Biochemist: The target is a bacterial HepT-like domain-containing protein: MDNKLEAKIANEVSRIDKLLNDSGLLFEVCAAREPDFIEISAAALTLHSFYNGLENIILLIVKNIDGAVEQDSQWHKFLFEQAFKANAKRTALFRADLKEALESYLYFRHFVRHSYGSELDWDRLRPLVEKIREVWDATKADLNNFRQNN

The starting design is a 68-residue minibinder: MSEEEFEELVEEIKELIKEGDFEAIKKLFKENGLVFVVALLKALDEMPGMSADEENDFLEKYLKVFSQ

How does it sit?

Structural biologist: Structures and verdicts here all come from computation, with no affinity measured. Binder helices 3 and 4 lay hydrophobic side chains along the target helix carrying Phe37, Ile38 and Leu45. Binder Asp45 pairs with target Arg109 and Arg113, while binder Phe6 rests on target loop residue Tyr116.

Biochemist: The first round swaps binder Leu34 to Trp, Leu40 to Ser, Asp53 to Trp and Glu60 to Tyr. The leucines touch target Phe37, Ile40 and Leu45, Asp53 pairs with target Arg15, and Glu60 has no steady partner. Does predicted binding weaken or strengthen?

Structural biologist: It weakens, with no reliable placement of the binder. Losing a salt bridge and a hydrophobic side chain could both hurt. The start remains our working design.

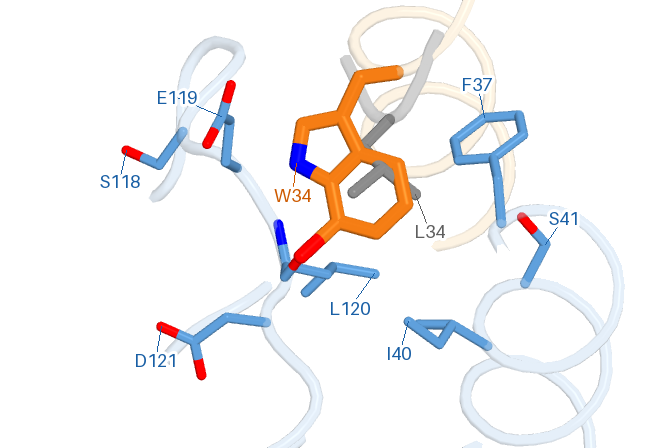
Leu34 to Trp near target Phe37 and Ile40, with the old side chain gray, the new orange and target residues blue. Only one of the repeated predictions is pictured each time, with dashes for its possible hydrogen bonds; the description keeps to bonds found in a majority of the models.

Biochemist: Next come Glu3 to Lys in helix 1 and Leu59 to Ile in helix 4. Glu3 grazes target Tyr116, and Leu59 meets target Leu45. Predicted gain, loss or wash?

Structural biologist: A gain, so both stay. Lys3 lies against Tyr116, as its long aliphatic stem allows, and Ile59 keeps the Leu45 contact. Either could be responsible.

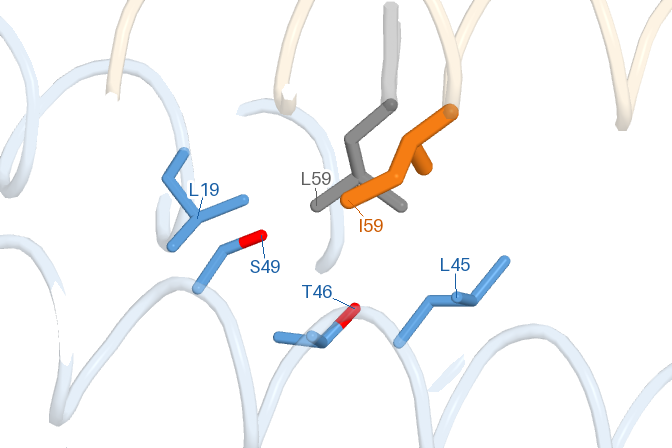
Leu59 to Ile beside target Leu45.

Biochemist: With Leu34 to Phe and Ala52 to Glu, is modelled binding preserved, improved or reduced? Leu34 touches target Phe37, Ile40 and Glu119, while Ala52 skims target Glu12, Asn52 and Asn56.

Structural biologist: Greatly reduced, with no dependable pose. The ring may crowd its site, or the new acid may repel Glu12. Neither is kept.

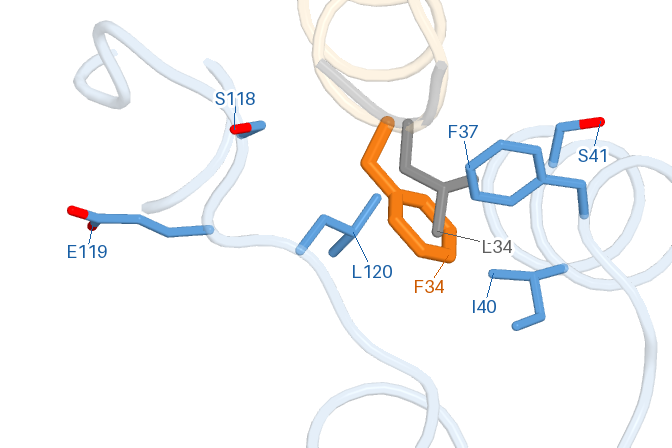
Leu34 to Phe near target Phe37, Ile40 and Glu119.

Biochemist: In helix 4, Glu55 hydrogen-bonds to target Asn52. What does Glu55 to Gln do to predicted binding?

Structural biologist: It strengthens it greatly, and is carried forward. Gln55 bonds to target His48 as well as Asn52. An amide can both donate and accept hydrogen bonds and is cheaper to bury than a charge, which probably suits this spot.

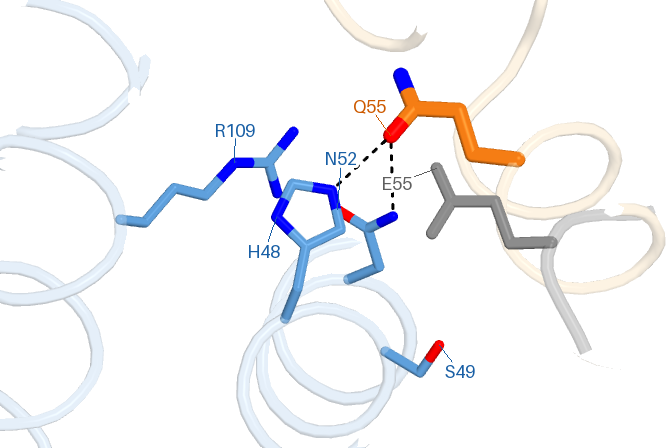
Glu55 to Gln beside target His48 and Asn52.

Biochemist: Binder Ala52 now rests on target Asn52. Quick check on Ala52 to Leu: gain, loss or wash?

Structural biologist: A large predicted loss, so alanine stays. Leu52 finds no steady partner, binder Gln55 loses target His48, and binder Asn56 loses its bond to the target Ser49 backbone. In this design, the extra bulk seems to disturb neighboring hydrogen bonds.

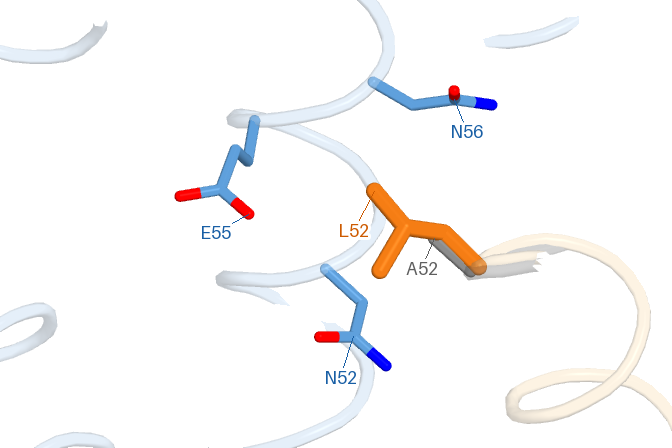
Ala52 to Leu near target Asn52, Glu55 and Asn56.

Biochemist: Phe6 lies on target Ser115, Tyr116 and Gly117. Is binding preserved, improved or reduced after Phe6 to Tyr?

Structural biologist: Preserved, by prediction. The ring covers the same residues, and the hydroxyl apparently adds little. The working design is unchanged.

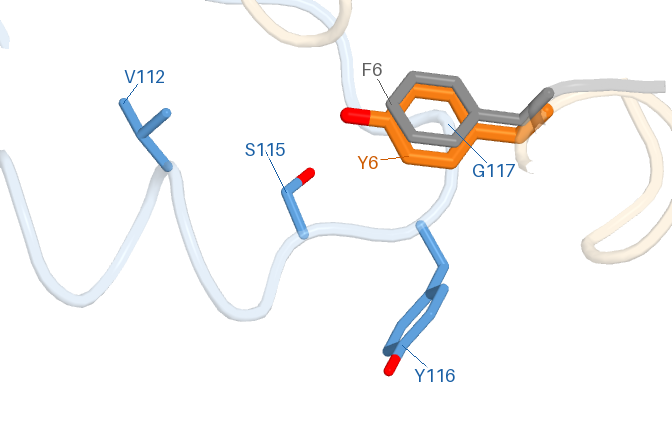
Phe6 to Tyr against target Ser115, Tyr116 and Gly117.

Biochemist: Now Phe6 to Leu, Val37 to Phe, Asp45 to Gly and Asn56 to Glu. On the target, Phe6 covers that loop, Val37 touches Ser41 and Leu120, Asp45 pairs with Arg109, and Asn56 bonds to Ser49 and Asn52. Weaker or stronger?

Structural biologist: Far weaker in the model, which cannot settle on a pose, so all are dropped. Glycine removes a salt bridge and tends to destabilize helices, and glutamate lacks asparagine's donor group, but the blame can't be divided.

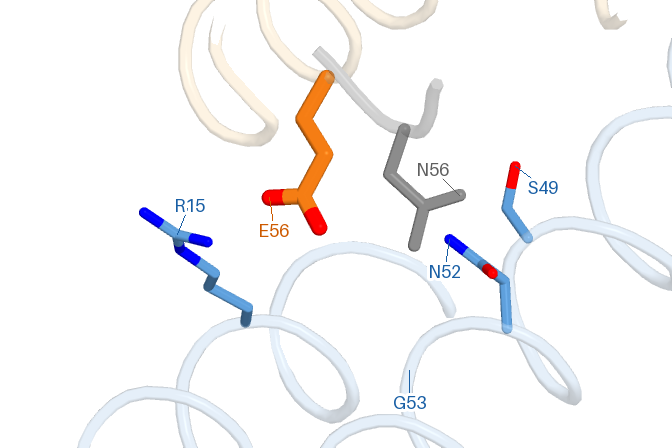
Asn56 to Glu near target Ser49 and Asn52.

Biochemist: Take Leu34 to Met, Val37 to His, Leu41 to Asn and Asn56 to Gln. The first three, in helix 3, cover target residues including Phe37, Leu120, Leu45 and Val112, and Asn56 has those same bonds. Which way does the prediction go?

Structural biologist: To a large loss, with no trustworthy pose and nothing kept. Polar groups at binder positions 37 and 41 plausibly suit that greasy surface poorly.

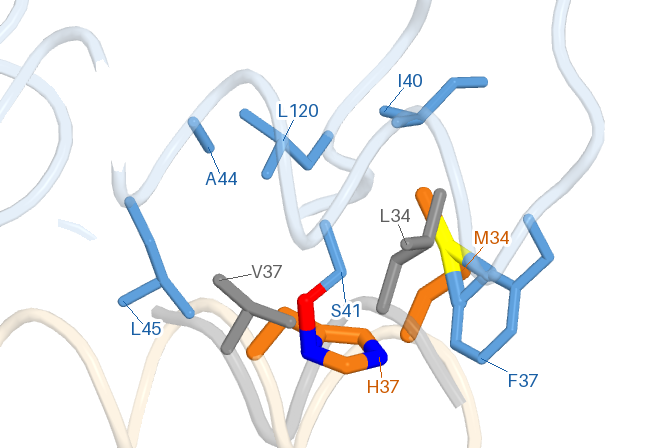
Leu34 to Met and Val37 to His near target Phe37, Ser41 and Leu120.

Biochemist: How does modelled binding fare with Phe6 to Tyr, Leu34 to Thr, Met47 to Ile and Ser67 to Met? Phe6 sits on the target loop, Leu34 on target Phe37, Ile40 and Leu120, and the others lack steady contacts.

Structural biologist: It improves, and all four stay. Thr34 hydrogen-bonds to the target Leu120 backbone, and Met67 reaches target Ile38 and Ala42. These are the likelier contributors, since Tyr6 alone changed little and Ile47, in a loop, still has no partner.

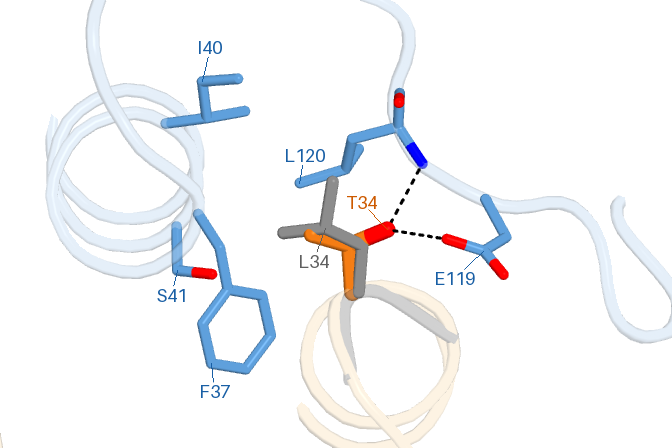
Leu34 to Thr beside target Phe37 and Leu120.

Biochemist: Does Thr34 to Gln, at that contact with target Phe37 and Leu120, weaken or strengthen things?

Structural biologist: It weakens predicted binding, so threonine stays. Gln34 touches target Phe37, Ile40 and Glu119 but lacks the backbone bond. Being polar seems insufficient without the right reach.

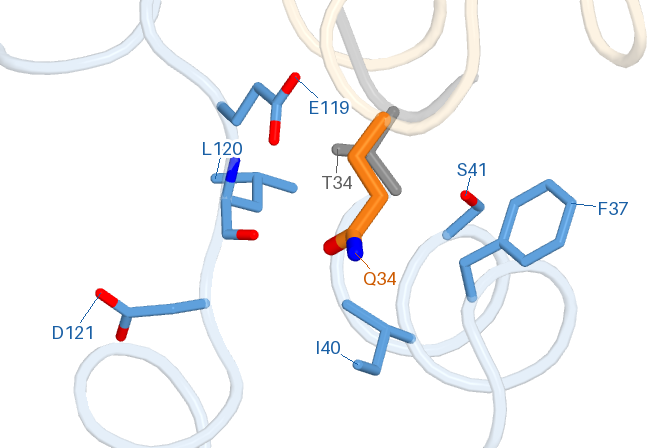
Thr34 to Gln near target Phe37, Ile40 and Glu119.

Biochemist: Next are Val35 to Ile, Val37 to Phe, Asp57 to Thr and Met67 to Phe. Their target partners are, respectively, Gly117 and Glu119; Ser41, Leu45 and Leu120; Arg15; and Ile38 and Ala42. Gain, loss or wash?

Structural biologist: A large computed loss, and none stays. Binder Phe37 loses Leu120, Thr34 loses its backbone bond, and Thr57 trades a salt bridge for a hydrogen bond. Added bulk in helix 3 may push the target loop away.

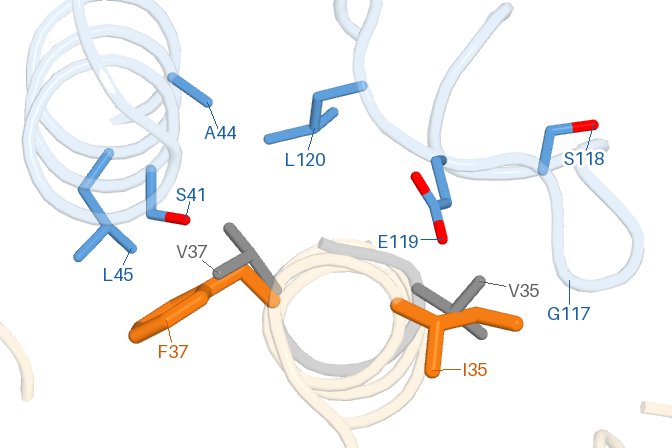
Val37 to Phe and Val35 to Ile near target Ser41, Gly117 and Leu120.

Biochemist: What about Val35 to Thr, Val38 to Leu, Tyr62 to Phe and Phe66 to Ile? The valines touch target Gly117, Glu119 and Leu120, Tyr62 meets target Leu45, and Phe66 target Ile38.

Structural biologist: Predicted binding improves, and all are adopted. Leu38 nestles among target Phe111, Val112, Ser115 and Leu120, and Thr35 bonds to the target Ser118 backbone. Phe62 keeps Leu45, while Ile66 only brushes the target. A closer fit to the loop is the likeliest reason, though no swap is isolated.

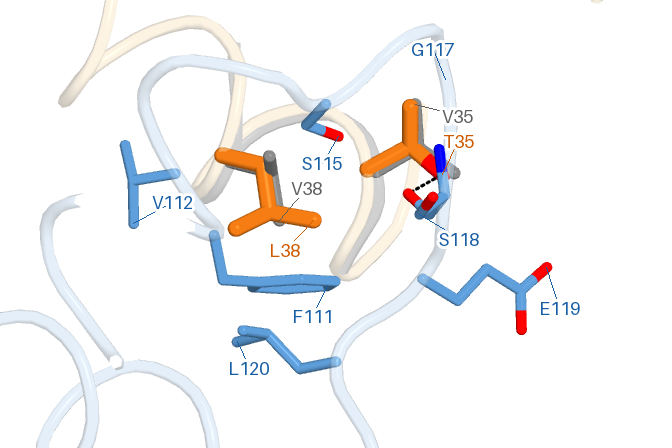
Val38 to Leu and Val35 to Thr near target Phe111, Val112 and Ser118.

Biochemist: Then Thr34 to Ser, Leu38 to Ala, Ile59 to Val and Met67 to Phe. Thr34 and Leu38 hold the target loop, Ile59 meets target Leu45, and Met67 target Ala42. Stronger or weaker?

Structural biologist: Weaker, as modelled, so all revert. Ala38 scarcely reaches the target, and Ser34 lacks the backbone bond. Val59 keeps Leu45, and Phe67 shifts to target Ile38. The vacated hollow probably matters.

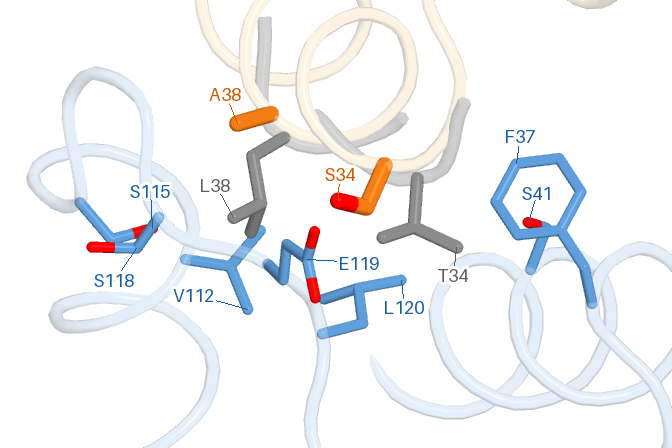
Thr34 to Ser and Leu38 to Ala near target Val112, Ser115 and Leu120.

Biochemist: Val37 sits on target Ser41, Leu45 and Leu120, and binder Asn56 bonds to target Ser49 and Asn52. Are Val37 to Tyr and Asn56 to Ser a gain, loss or wash?

Structural biologist: A large predicted loss, and both are discarded. Ser56 appears too short for those bonds. Tyr37 trades Leu45 for target Ala44, and binder Thr34 and Thr35 lose their backbone bonds, again suggesting crowding.

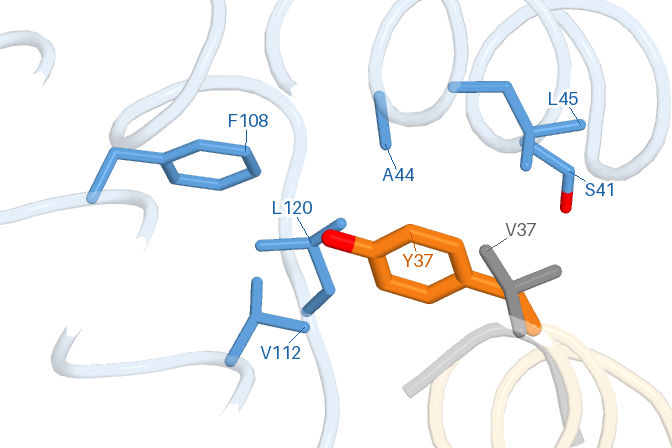
Val37 to Tyr near target Ser41, Ala44 and Leu120.

Biochemist: Is binding preserved, improved or reduced following Ala52 to Leu with Leu63 to Lys? Ala52 touches target Asn52 and Asn56, and Leu63 target Ala42 and Leu45.

Structural biologist: Preserved in the prediction, and the working design stands. Lys63 keeps Leu45 and bonds to target Thr46. Leu52 now rests on target Asn52, Glu55 and Asn56, so its earlier cost seems to depend on context.

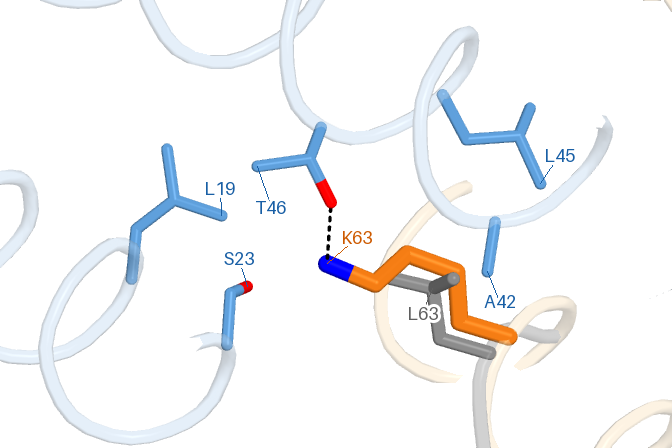
Leu63 to Lys beside target Leu45 and Thr46.

Biochemist: Now Ala24 to Gly and Asp53 to Arg. Ala24, in helix 2, has no steady contact, and Asp53 pairs with target Arg15 near target Glu12. Does predicted binding weaken or strengthen?

Structural biologist: Neither; it's steady, and the swaps aren't kept. Gly24 has no partner either. Arg53 pairs with Glu12 but sits near Arg15, apparently exchanging one attraction and repulsion for another.

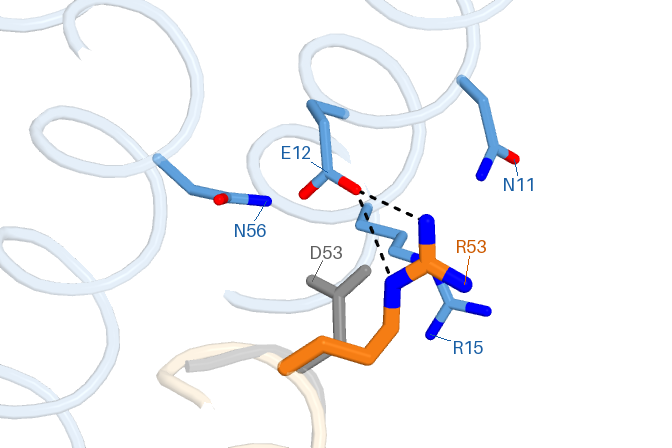
Asp53 to Arg near target Glu12 and Arg15.

Biochemist: Ile59 lies against target Leu45. Is Ile59 to Trp a gain, loss or wash?

Structural biologist: A large modelled loss, so isoleucine stays. Trp59 still touches Leu45, but binder Val37 loses it, and binder Ala52 leaves both target asparagines. The big ring probably shifts the binder's seating.

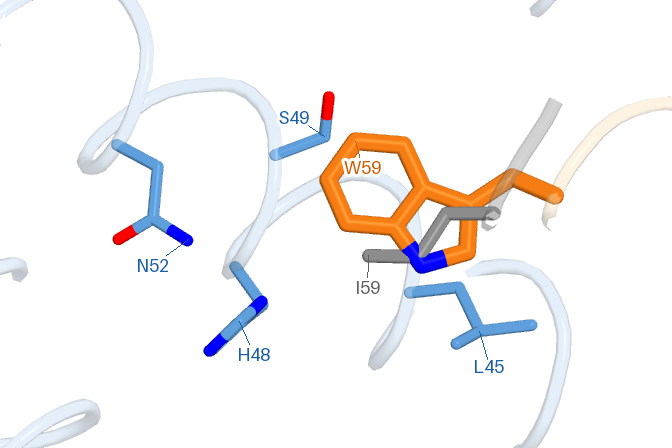
Ile59 to Trp near target Leu45 and His48.

Biochemist: Which design comes out best?

Structural biologist: The one from the round that introduced Leu38, with a confident interface and far better predicted binding than the start: MSKEEYEELVEEIKELIKEGDFEAIKKLFKENGTTFVLALLKALDEIPGMSADEQNDFIEKFLKVIMQ

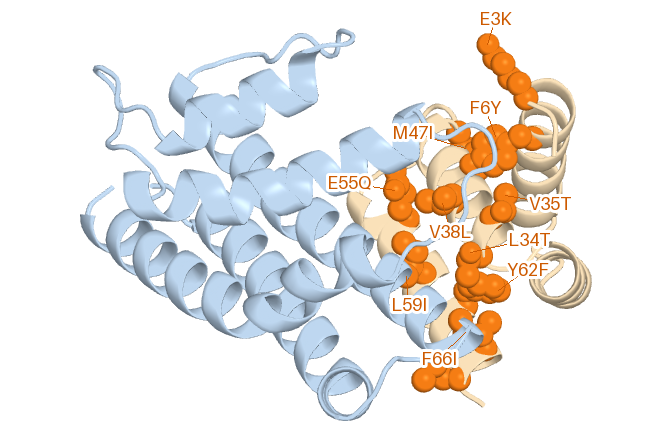
The final complex, with the target pale blue, the binder pale orange and changed side chains as orange spheres.

Biochemist: So what does this target want?

Structural biologist: The predictions favor hydrophobic cover around target Leu45 from binder Val37, Leu41, Ile59, Phe62 and Leu63, with Phe29 and Met67 farther along that target helix. Against the target loop, they favor an aromatic ring at binder position 6, leucine at 38, and threonines bonding to backbone at 34 and 35, though these arrived in groups.

Target His48, Ser49 and Asn52 suit the amides of binder Gln55 and Asn56, with Gln55 the clearest single gain. Binder acids at 45, 57 and 60 meet target Arg109, Arg15 and Lys18, while position 53 seems to tolerate either charge.

The predictions argue against tryptophan at binder position 59 and glutamine at 34, and bulk at 52 is risky. Less certainly, since other swaps came along, avoid rings at 34 or 37, shrinking Leu38 and replacing Asn56.